Swapping side chains in a nanobody against a bacterial helix-turn-helix protein

The target is a bacterial helix-turn-helix type 11 domain-containing protein: MQIQREENRKLHGTKEMTKEMTKEMNSAIKMLMKENPMISASEIAKILSVSAESVRYRIKIMKRAGEIQRKGSTKKGRWEIMT

The starting binder, a nanobody numbered sequentially along its chain, is: QVQLQESGGGLVQPGGSLRLSCAASGSLSKFSVFGWYRQAPGKQREQVATILSDGYTLYADSVKGRFTISRDNAKNTVYLQMNSLKPEDTAVYYCNAYLLGYGGPSEESWGQGTQVTVSS

This is the structural model for those sequences.
């Protein structure tokens, strides 16, 4: 199968994303975390129609950058939006 | 329990426009996420457009610039304005509402669907 200019797999397969797409995804993730501080990456992925891997990766980066943090235990932790 | 009812589907020529409506029973302010999905014959249901409670919107690449999702909280209604319709937009369109649980499970509701057919 030939790859077309509409390579949507790069948006959903943890591949290359533009800076604009990344900002939009980060903002949507934070909004969902604000509405449900116990939301899982899988639920976020379902709502945003992206792979759970992409969501986990965005979460990892935002945690490293100090934009979000997880408070409490791994199983019963809650998301906190820092920036 | 929220119930969702779509309307506004029909037959339209290529290049035409339709506006779909999704009326929700109960308060729209309880729901964090509304969306439109579509399913063409022989294909999986796909996301078309999503609107979050703060007004943030998301679109499938295939519809960006042509479709606009909006919500009217006073009327408990979500809309999908579809412009520049193409034959590949032919599908059953479903409304979806998602109530995020605060510390508990989330709830999801689907409408029954409305047919959109784009044909000469």
């Amino acid at each position: 199968m030939q790859i077309q200019r509409e390579e949507n797999r790069k948006l959903h397969g943890t591949k290359e994303m533009t800076k604009e797409m990344t900002k939009e995804m980060n903002s949507a993730i934070k909004m969902l975390m604000k509405e449900n501080p116990m939301i899982s990456a899988s639920e976020i992925a379902k709502i945003l129609s992206v792979s759970a891997e992409s969501v986990r990766y965005r979460i990892k980066i935002m945690k490293r950058a100090g934009e979000i943090q997880r408070k409490g235990s791994t199983k019963k932790g809650r998301w906190e939006i820092m920036t | 329990q929220v119930q969702l009812q779509e309307s506004g589907g029909g037959l339209v020529q290529p290049g035409g426009s339709l506006r779909l409506s999704c009326a929700a029973s109960g308060s729209l302010s309880k729901f964090s996420v509304f969306g439109w999905y579509r399913q063409a014959p022989g294909k999986q249901r796909e996301q078309v457009a999503t609107i979050l409670s703060d007004g943030y919107t998301l679109y499938a690449d295939s519809v960006k610039g042509r479709f606009t999702i909006s919500r009217d909280n006073a009327k408990n209604t979500v809309y999908l304005q579809m412009n520049s319709l193409k034959p590949e937009d032919t599908a059953v369109y479903y409304c979806n509402a998602y109530l995020l649980g605060y510390g508990g499970p989330s709830e999801e509701s689907w409408g029954q669907g409305t047919q959109v057919t784009v044909s000469s």

Every structure and binding effect described here is a computational prediction, not a measurement.

After Y98L and L100T in CDR3, the binder is predicted to bind far more loosely, so the starting sequence remains the best design so far. Its Tyr98 hydrogen-bonds to the target's Glu43 and lies against Lys46 and Ile47, while its Leu100 rests on the target's Leu32 and Glu35. The mutant cannot be placed reliably. Losing an aromatic ring and a hydrophobic neighbour together may be too much, but we cannot divide the blame.

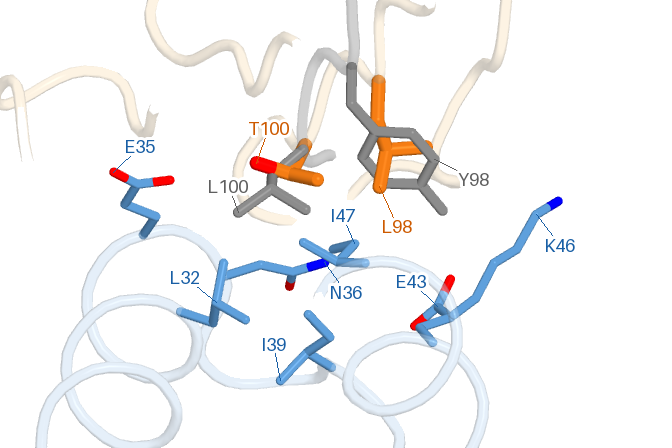
Y98L and L100T near the target's Leu32, Glu35, Glu43, Lys46 and Ile47, with old side chains gray, new ones orange and target residues blue. Each close-up shows one of several predicted models, with close polar atoms joined by dashes; only those that persist from model to model count as bonds in the text.

With D54V and Y56K in CDR2 and G101T in CDR3, predicted affinity falls, and the swaps are dropped. Of the original residues, Tyr56 does most, covering the target's Glu24 and Ala28 and hydrogen-bonding to the Glu24 backbone. Asp54 only grazes the target's Met31, and Gly101 its Asn36. Again no dependable pose emerges, so the cause stays open.

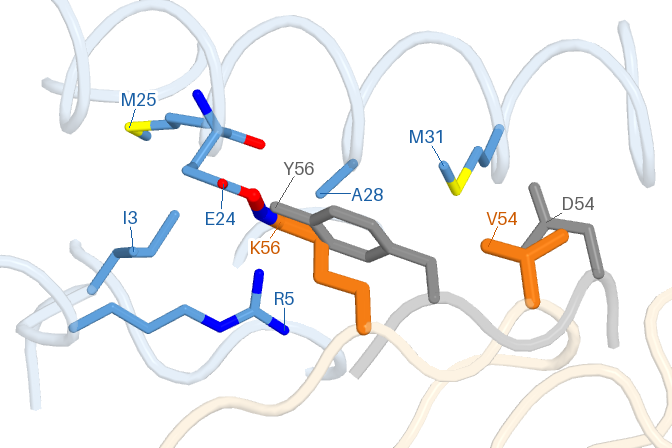
D54V and Y56K with the target's Glu24, Met25, Ala28 and Met31.

The way I see it, Y56N, G101S and S106R together are about neutral for predicted binding, and we leave them behind. Asn56 loses the tyrosine's hydrogen bond, and Ser101 makes only light contact. In CDR3, Arg106 gives up serine's bond to the target's Glu43 and brings positive charge near its Lys46. New packing by the binder's Ser32, Leu52 and Asp54 may compensate.

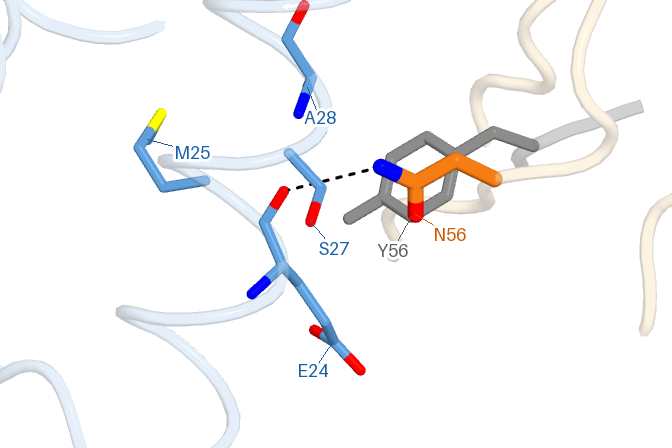
Y56N beside the target's Glu24, Ser27 and Ala28.

Predicted affinity following S32A in CDR1, Y56T and G101R turns out higher, making this the best design so far. Ala32 has no lasting contact and Thr56 merely brushes the target's Ser27, but Arg101 forms a backbone hydrogen bond to the target's Asn36. The pose shifts: the binder's Tyr37 bonds to the target's Ser49, Asp54 settles against Met31, and Leu58 reaches Glu24. The gain may come from this reseating as a whole.

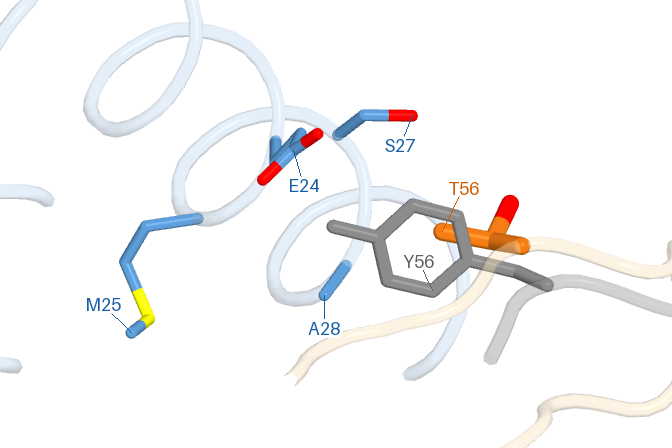
Y56T beside the target's Glu24, Ser27 and Ala28.

After V33I in CDR1 and Y102V in CDR3, the binder is expected to bind more loosely, and neither stays. Ile33 meets the target's Ile47 just as valine does. Val102 lies against the target's Asn36 and Met38, giving up tyrosine's contact with Pro37 and hydrogen bond to Arg78. Bonds to the target's Ser49 and Glu43 vanish too, suggesting a disturbance beyond the swapped sites.

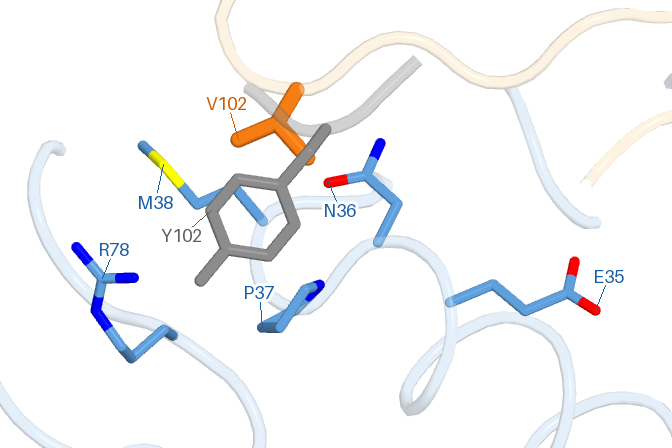
Y102V among the target's Asn36, Pro37, Met38 and Arg78.

With E108D in CDR3, predicted affinity stays about where it is, so we keep Glu108. Aspartate has the same charge but is one carbon shorter, and the salt bridge to the target's Lys46 fades to a glancing contact. Either that bridge contributes little, or small changes elsewhere, such as a new bond from the binder's Thr56 to the target's Ser27, offset its loss.

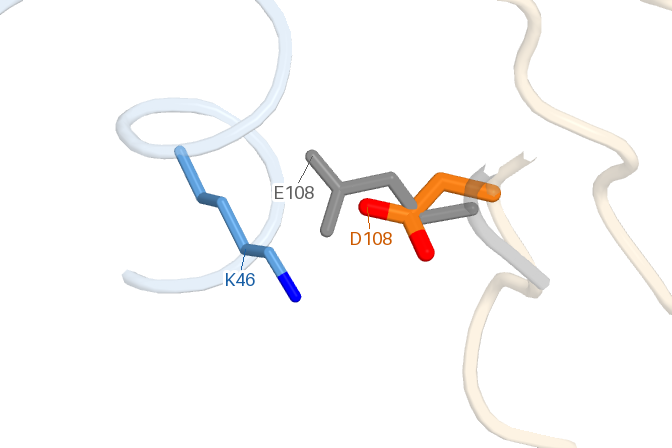
E108D opposite the target's Lys46.

As I read it, S53G in CDR2 with P105V and S106D in CDR3 is a predicted loss for binding, and all are discarded. Val105 gains packing against the target's Glu43 and Ile47 and a backbone bond to Glu43. However, Gly53 lacks serine's hydrogen bond to the target's Glu35, and Asp106 loses hold of Glu43. Repulsion between those last two acidic side chains is a plausible contributor.

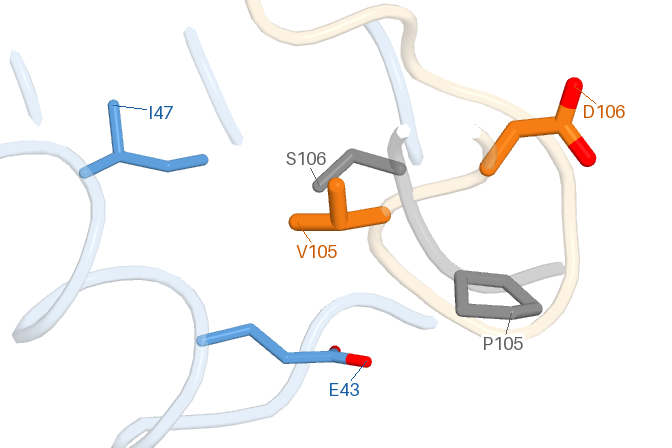
P105V and S106D near the target's Glu43 and Ile47.

Modelled affinity following L100V comes out higher, and this mutant becomes the best design so far. Leucine presses against the target's Leu32 and Glu35, whereas the shorter valine lightly touches these along with Asn36 and Ile47. Lighter contact does not obviously explain a gain. Perhaps a compact hydrophobic side chain lets CDR3 sit more comfortably.

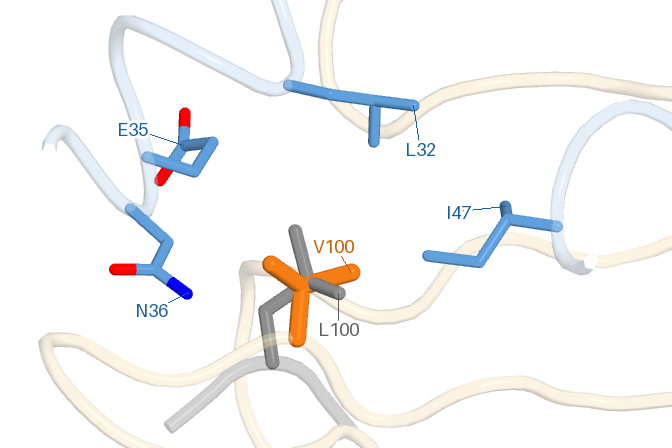
L100V among the target's Leu32, Glu35, Asn36 and Ile47.

After L58V in CDR2, the binder is predicted to hold on less tightly, so Leu58 stays. Leucine reaches the target's Glu24, Met25 and Leu48, while valine only skims Ala28. This is the same shortening we just saw at position 100, but here the length seems necessary to reach a largely hydrophobic patch.

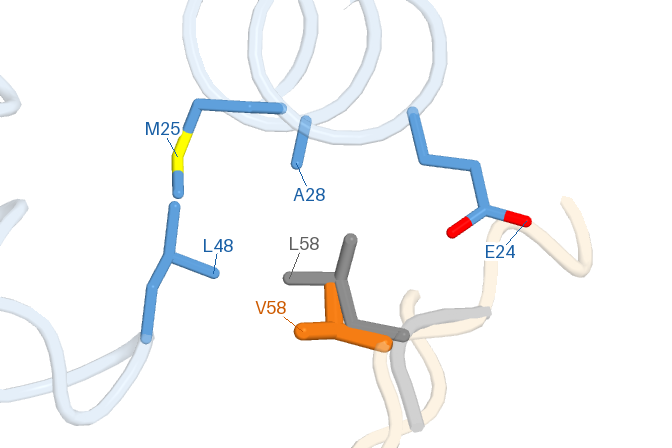
L58V near the target's Glu24, Met25, Ala28 and Leu48.

With L52F in CDR2, computed affinity drops, and we retain Leu52. Phenylalanine keeps leucine's contacts with the target's Ala28, Met31 and Leu32 and adds Leu48, but the binder's Leu58 loses Leu48 in exchange. The ring may be crowding its neighbour out of a space that is already well filled.

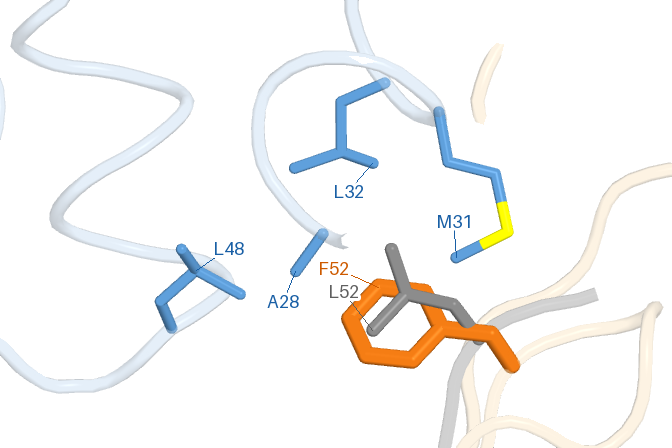
L52F against the target's Ala28, Met31, Leu32 and Leu48.

To my eye, T57I in CDR2 with S106A is a predicted gain for binding, and the pair joins the best design so far. Ile57, like threonine, hardly meets the target's Glu24. Ala106 loses serine's side-chain hydrogen bond to the target's Glu43 but keeps the backbone one. The hydroxyl thus looks dispensable, although the contacts do not explain the improvement.

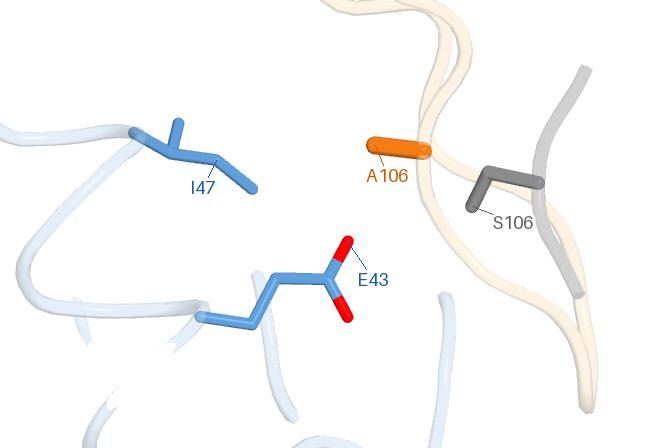
S106A beside the target's Glu43 and Ile47.

Predicted affinity following F31T in CDR1, Y102Q and P105Y turns out much lower, and none is kept. The swaps remove Phe31 from the target's Glu35 and Tyr102 from its Pro37 and Arg78. They also put a large ring where proline only grazes the target's Glu43. With no trustworthy pose, we cannot tell lost packing from a changed loop shape.

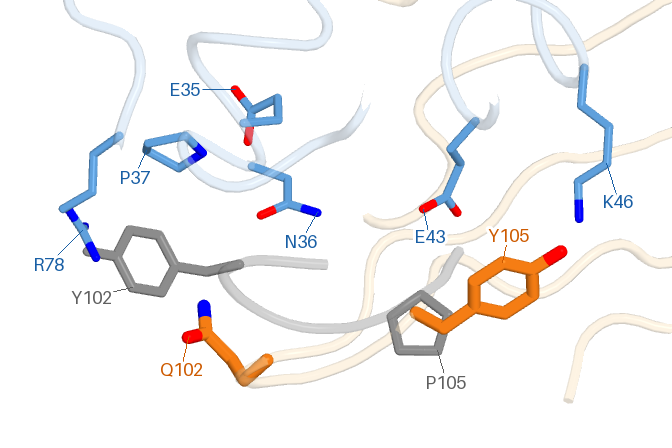
Y102Q and P105Y, laid onto the earlier design's pose, near the target's Pro37, Glu43 and Arg78.

After L52V, L58G and G103L, the binder is expected to bind far more weakly, and we set the mutant aside. It has no convincing placement. Both CDR2 leucines shrink, presumably uncovering the target's hydrophobic surface around Ala28, Met31, Leu32 and Leu48, which fits the result for L58V. Replacing CDR3's Gly103, whose backbone bonds to the target's Asn36, may add strain.

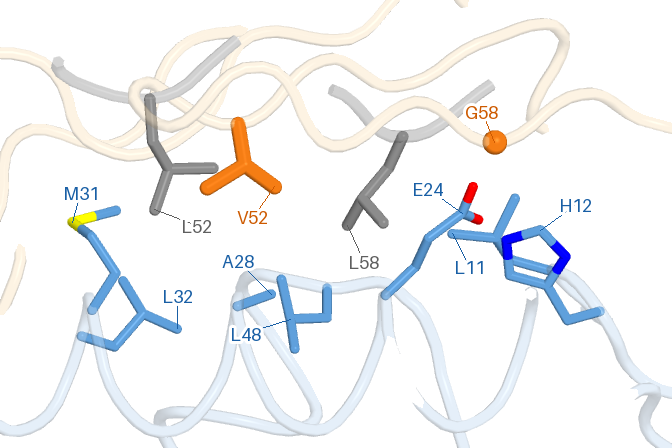
L52V and L58G with the target's Glu24, Ala28, Met31, Leu32 and Leu48.

With Y102E and A106R, expected affinity falls, so both are dropped. Glu102 forms a salt bridge with the target's Arg78, and Arg106 forms one with its Glu43. Yet the backbone bond at 106 disappears, as do Phe31's contact with the target's Glu35 and the bond from the binder's Gln47 to the target's Leu48 backbone. Charged groups must shed water to pair up, so salt bridges may not repay such losses.

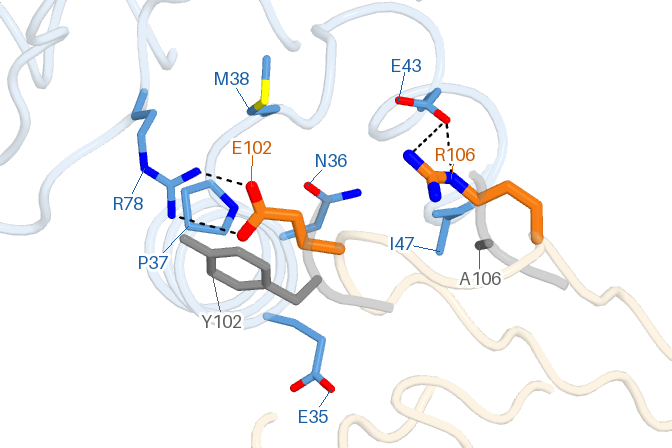
Y102E and A106R with the target's Asn36, Pro37, Glu43 and Arg78.

The way I see it, T56N, G103Y and A106W amount to a large predicted loss, and none goes forward. Asn56 loosens the contact that threonine by now makes with the target's Glu24 and Ala28. Tyr103 finds the target's Met38, and Trp106 its Leu32, Asn36 and Ile47, but the backbone bonds from these positions to Asn36 and Glu43 are lost. The binder's Tyr37 and Gln47 also lose contacts, so the bulky rings may be unseating it.

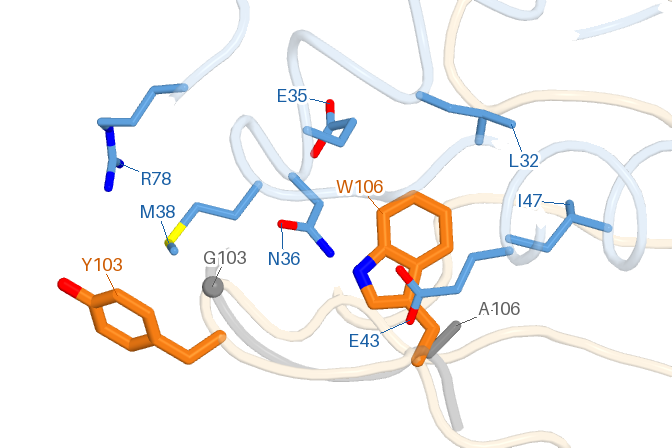
G103Y and A106W among the target's Leu32, Asn36, Met38, Glu43 and Ile47.

Computed affinity following F31M, T50V in CDR2 and V100L proves lower, leaving the best design so far unchanged. The binder's Met31 and Leu100 still lean on the target's Glu35, and Val50 still just reaches its Ile47. The binder's Tyr37 slips off the target's Ser49, and its Gln47 changes backbone partner. These contacts explain little, though undoing the favorable L100V is a reasonable suspect.

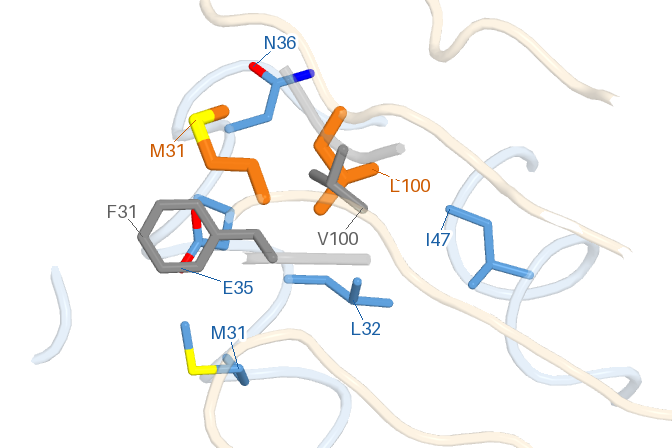
F31M and V100L near the target's Met31, Leu32 and Glu35.

After K30G in CDR1, T56I, and Y102P and G104L in CDR3, the binder is predicted to bind more tightly, and all are kept. Position 30 makes no lasting contact either way. Ile56 lays a larger hydrophobic side chain against the target's Ser27 and Ala28, and Leu104 preserves glycine's backbone bond to the target's Asn36. Pro102 gives up the target's Pro37 and Arg78, so those contacts are evidently not essential. Proline may stiffen the loop usefully, but no single swap can claim the gain.

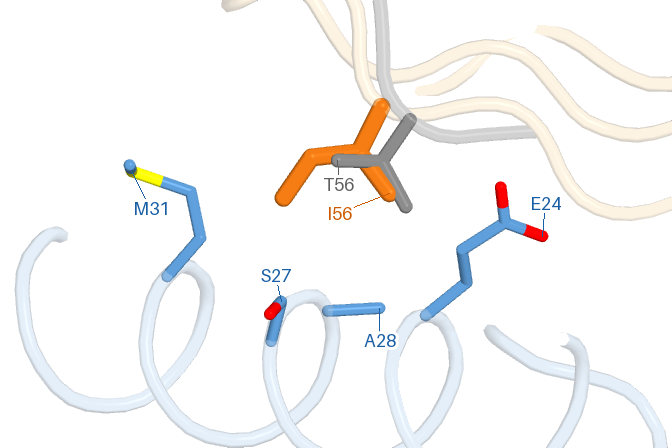
T56I beside the target's Glu24, Ser27, Ala28 and Met31.

This mutant is the best overall, with a confidently modelled interface and far stronger predicted binding than the start. It carries K30G, S32A, Y56I, T57I, L100V, G101R, Y102P, G104L and S106A.

Its sequence is: QVQLQESGGGLVQPGGSLRLSCAASGSLSGFAVFGWYRQAPGKQREQVATILSDGIILYADSVKGRFTISRDNAKNTVYLQMNSLKPEDTAVYYCNAYLVRPGLPAEESWGQGTQVTVSS

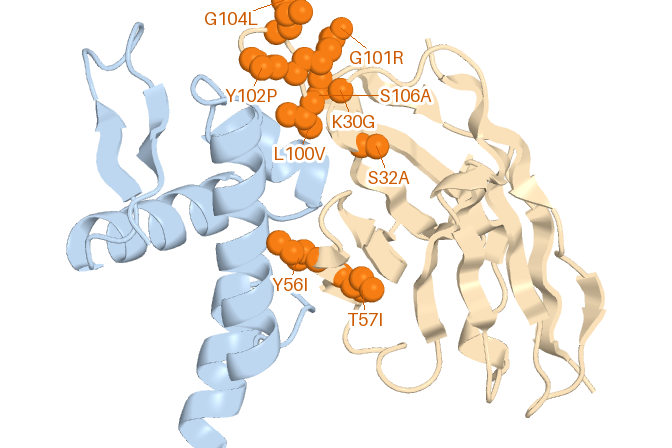
The final complex, with the target pale blue, the binder pale orange and side chains that differ from the start as orange spheres.

The predictions favor a binder that covers the target's helical face from Met21 to Glu35 with well-fitted hydrophobic side chains, here Phe31, Leu52, Ile56 and Leu58. Single swaps support leucine over phenylalanine at 52, leucine over valine at 58, and valine over leucine at 100. The binder's Val33 and Tyr98 cover the target's Ile47, while framework residues Tyr37 and Gln47 meet its Ser49 and Leu48 backbone.

The favored CDR3 grips through its backbone, bonding to the target's Asn36 from positions 101, 103 and 104 and to Glu43 from 106. Glycine at 103 and alanine at 106 suit this arrangement, though they are only tested alongside other swaps. Salt bridges from the binder's Lys64 to the target's Glu20 and from Glu108 to Lys46 complete the interface, but the latter appears expendable. The predictions argue against shrinking the CDR2 leucines, forcing rings into 52, 103 or 106, and trading backbone hydrogen bonds for new charge pairs.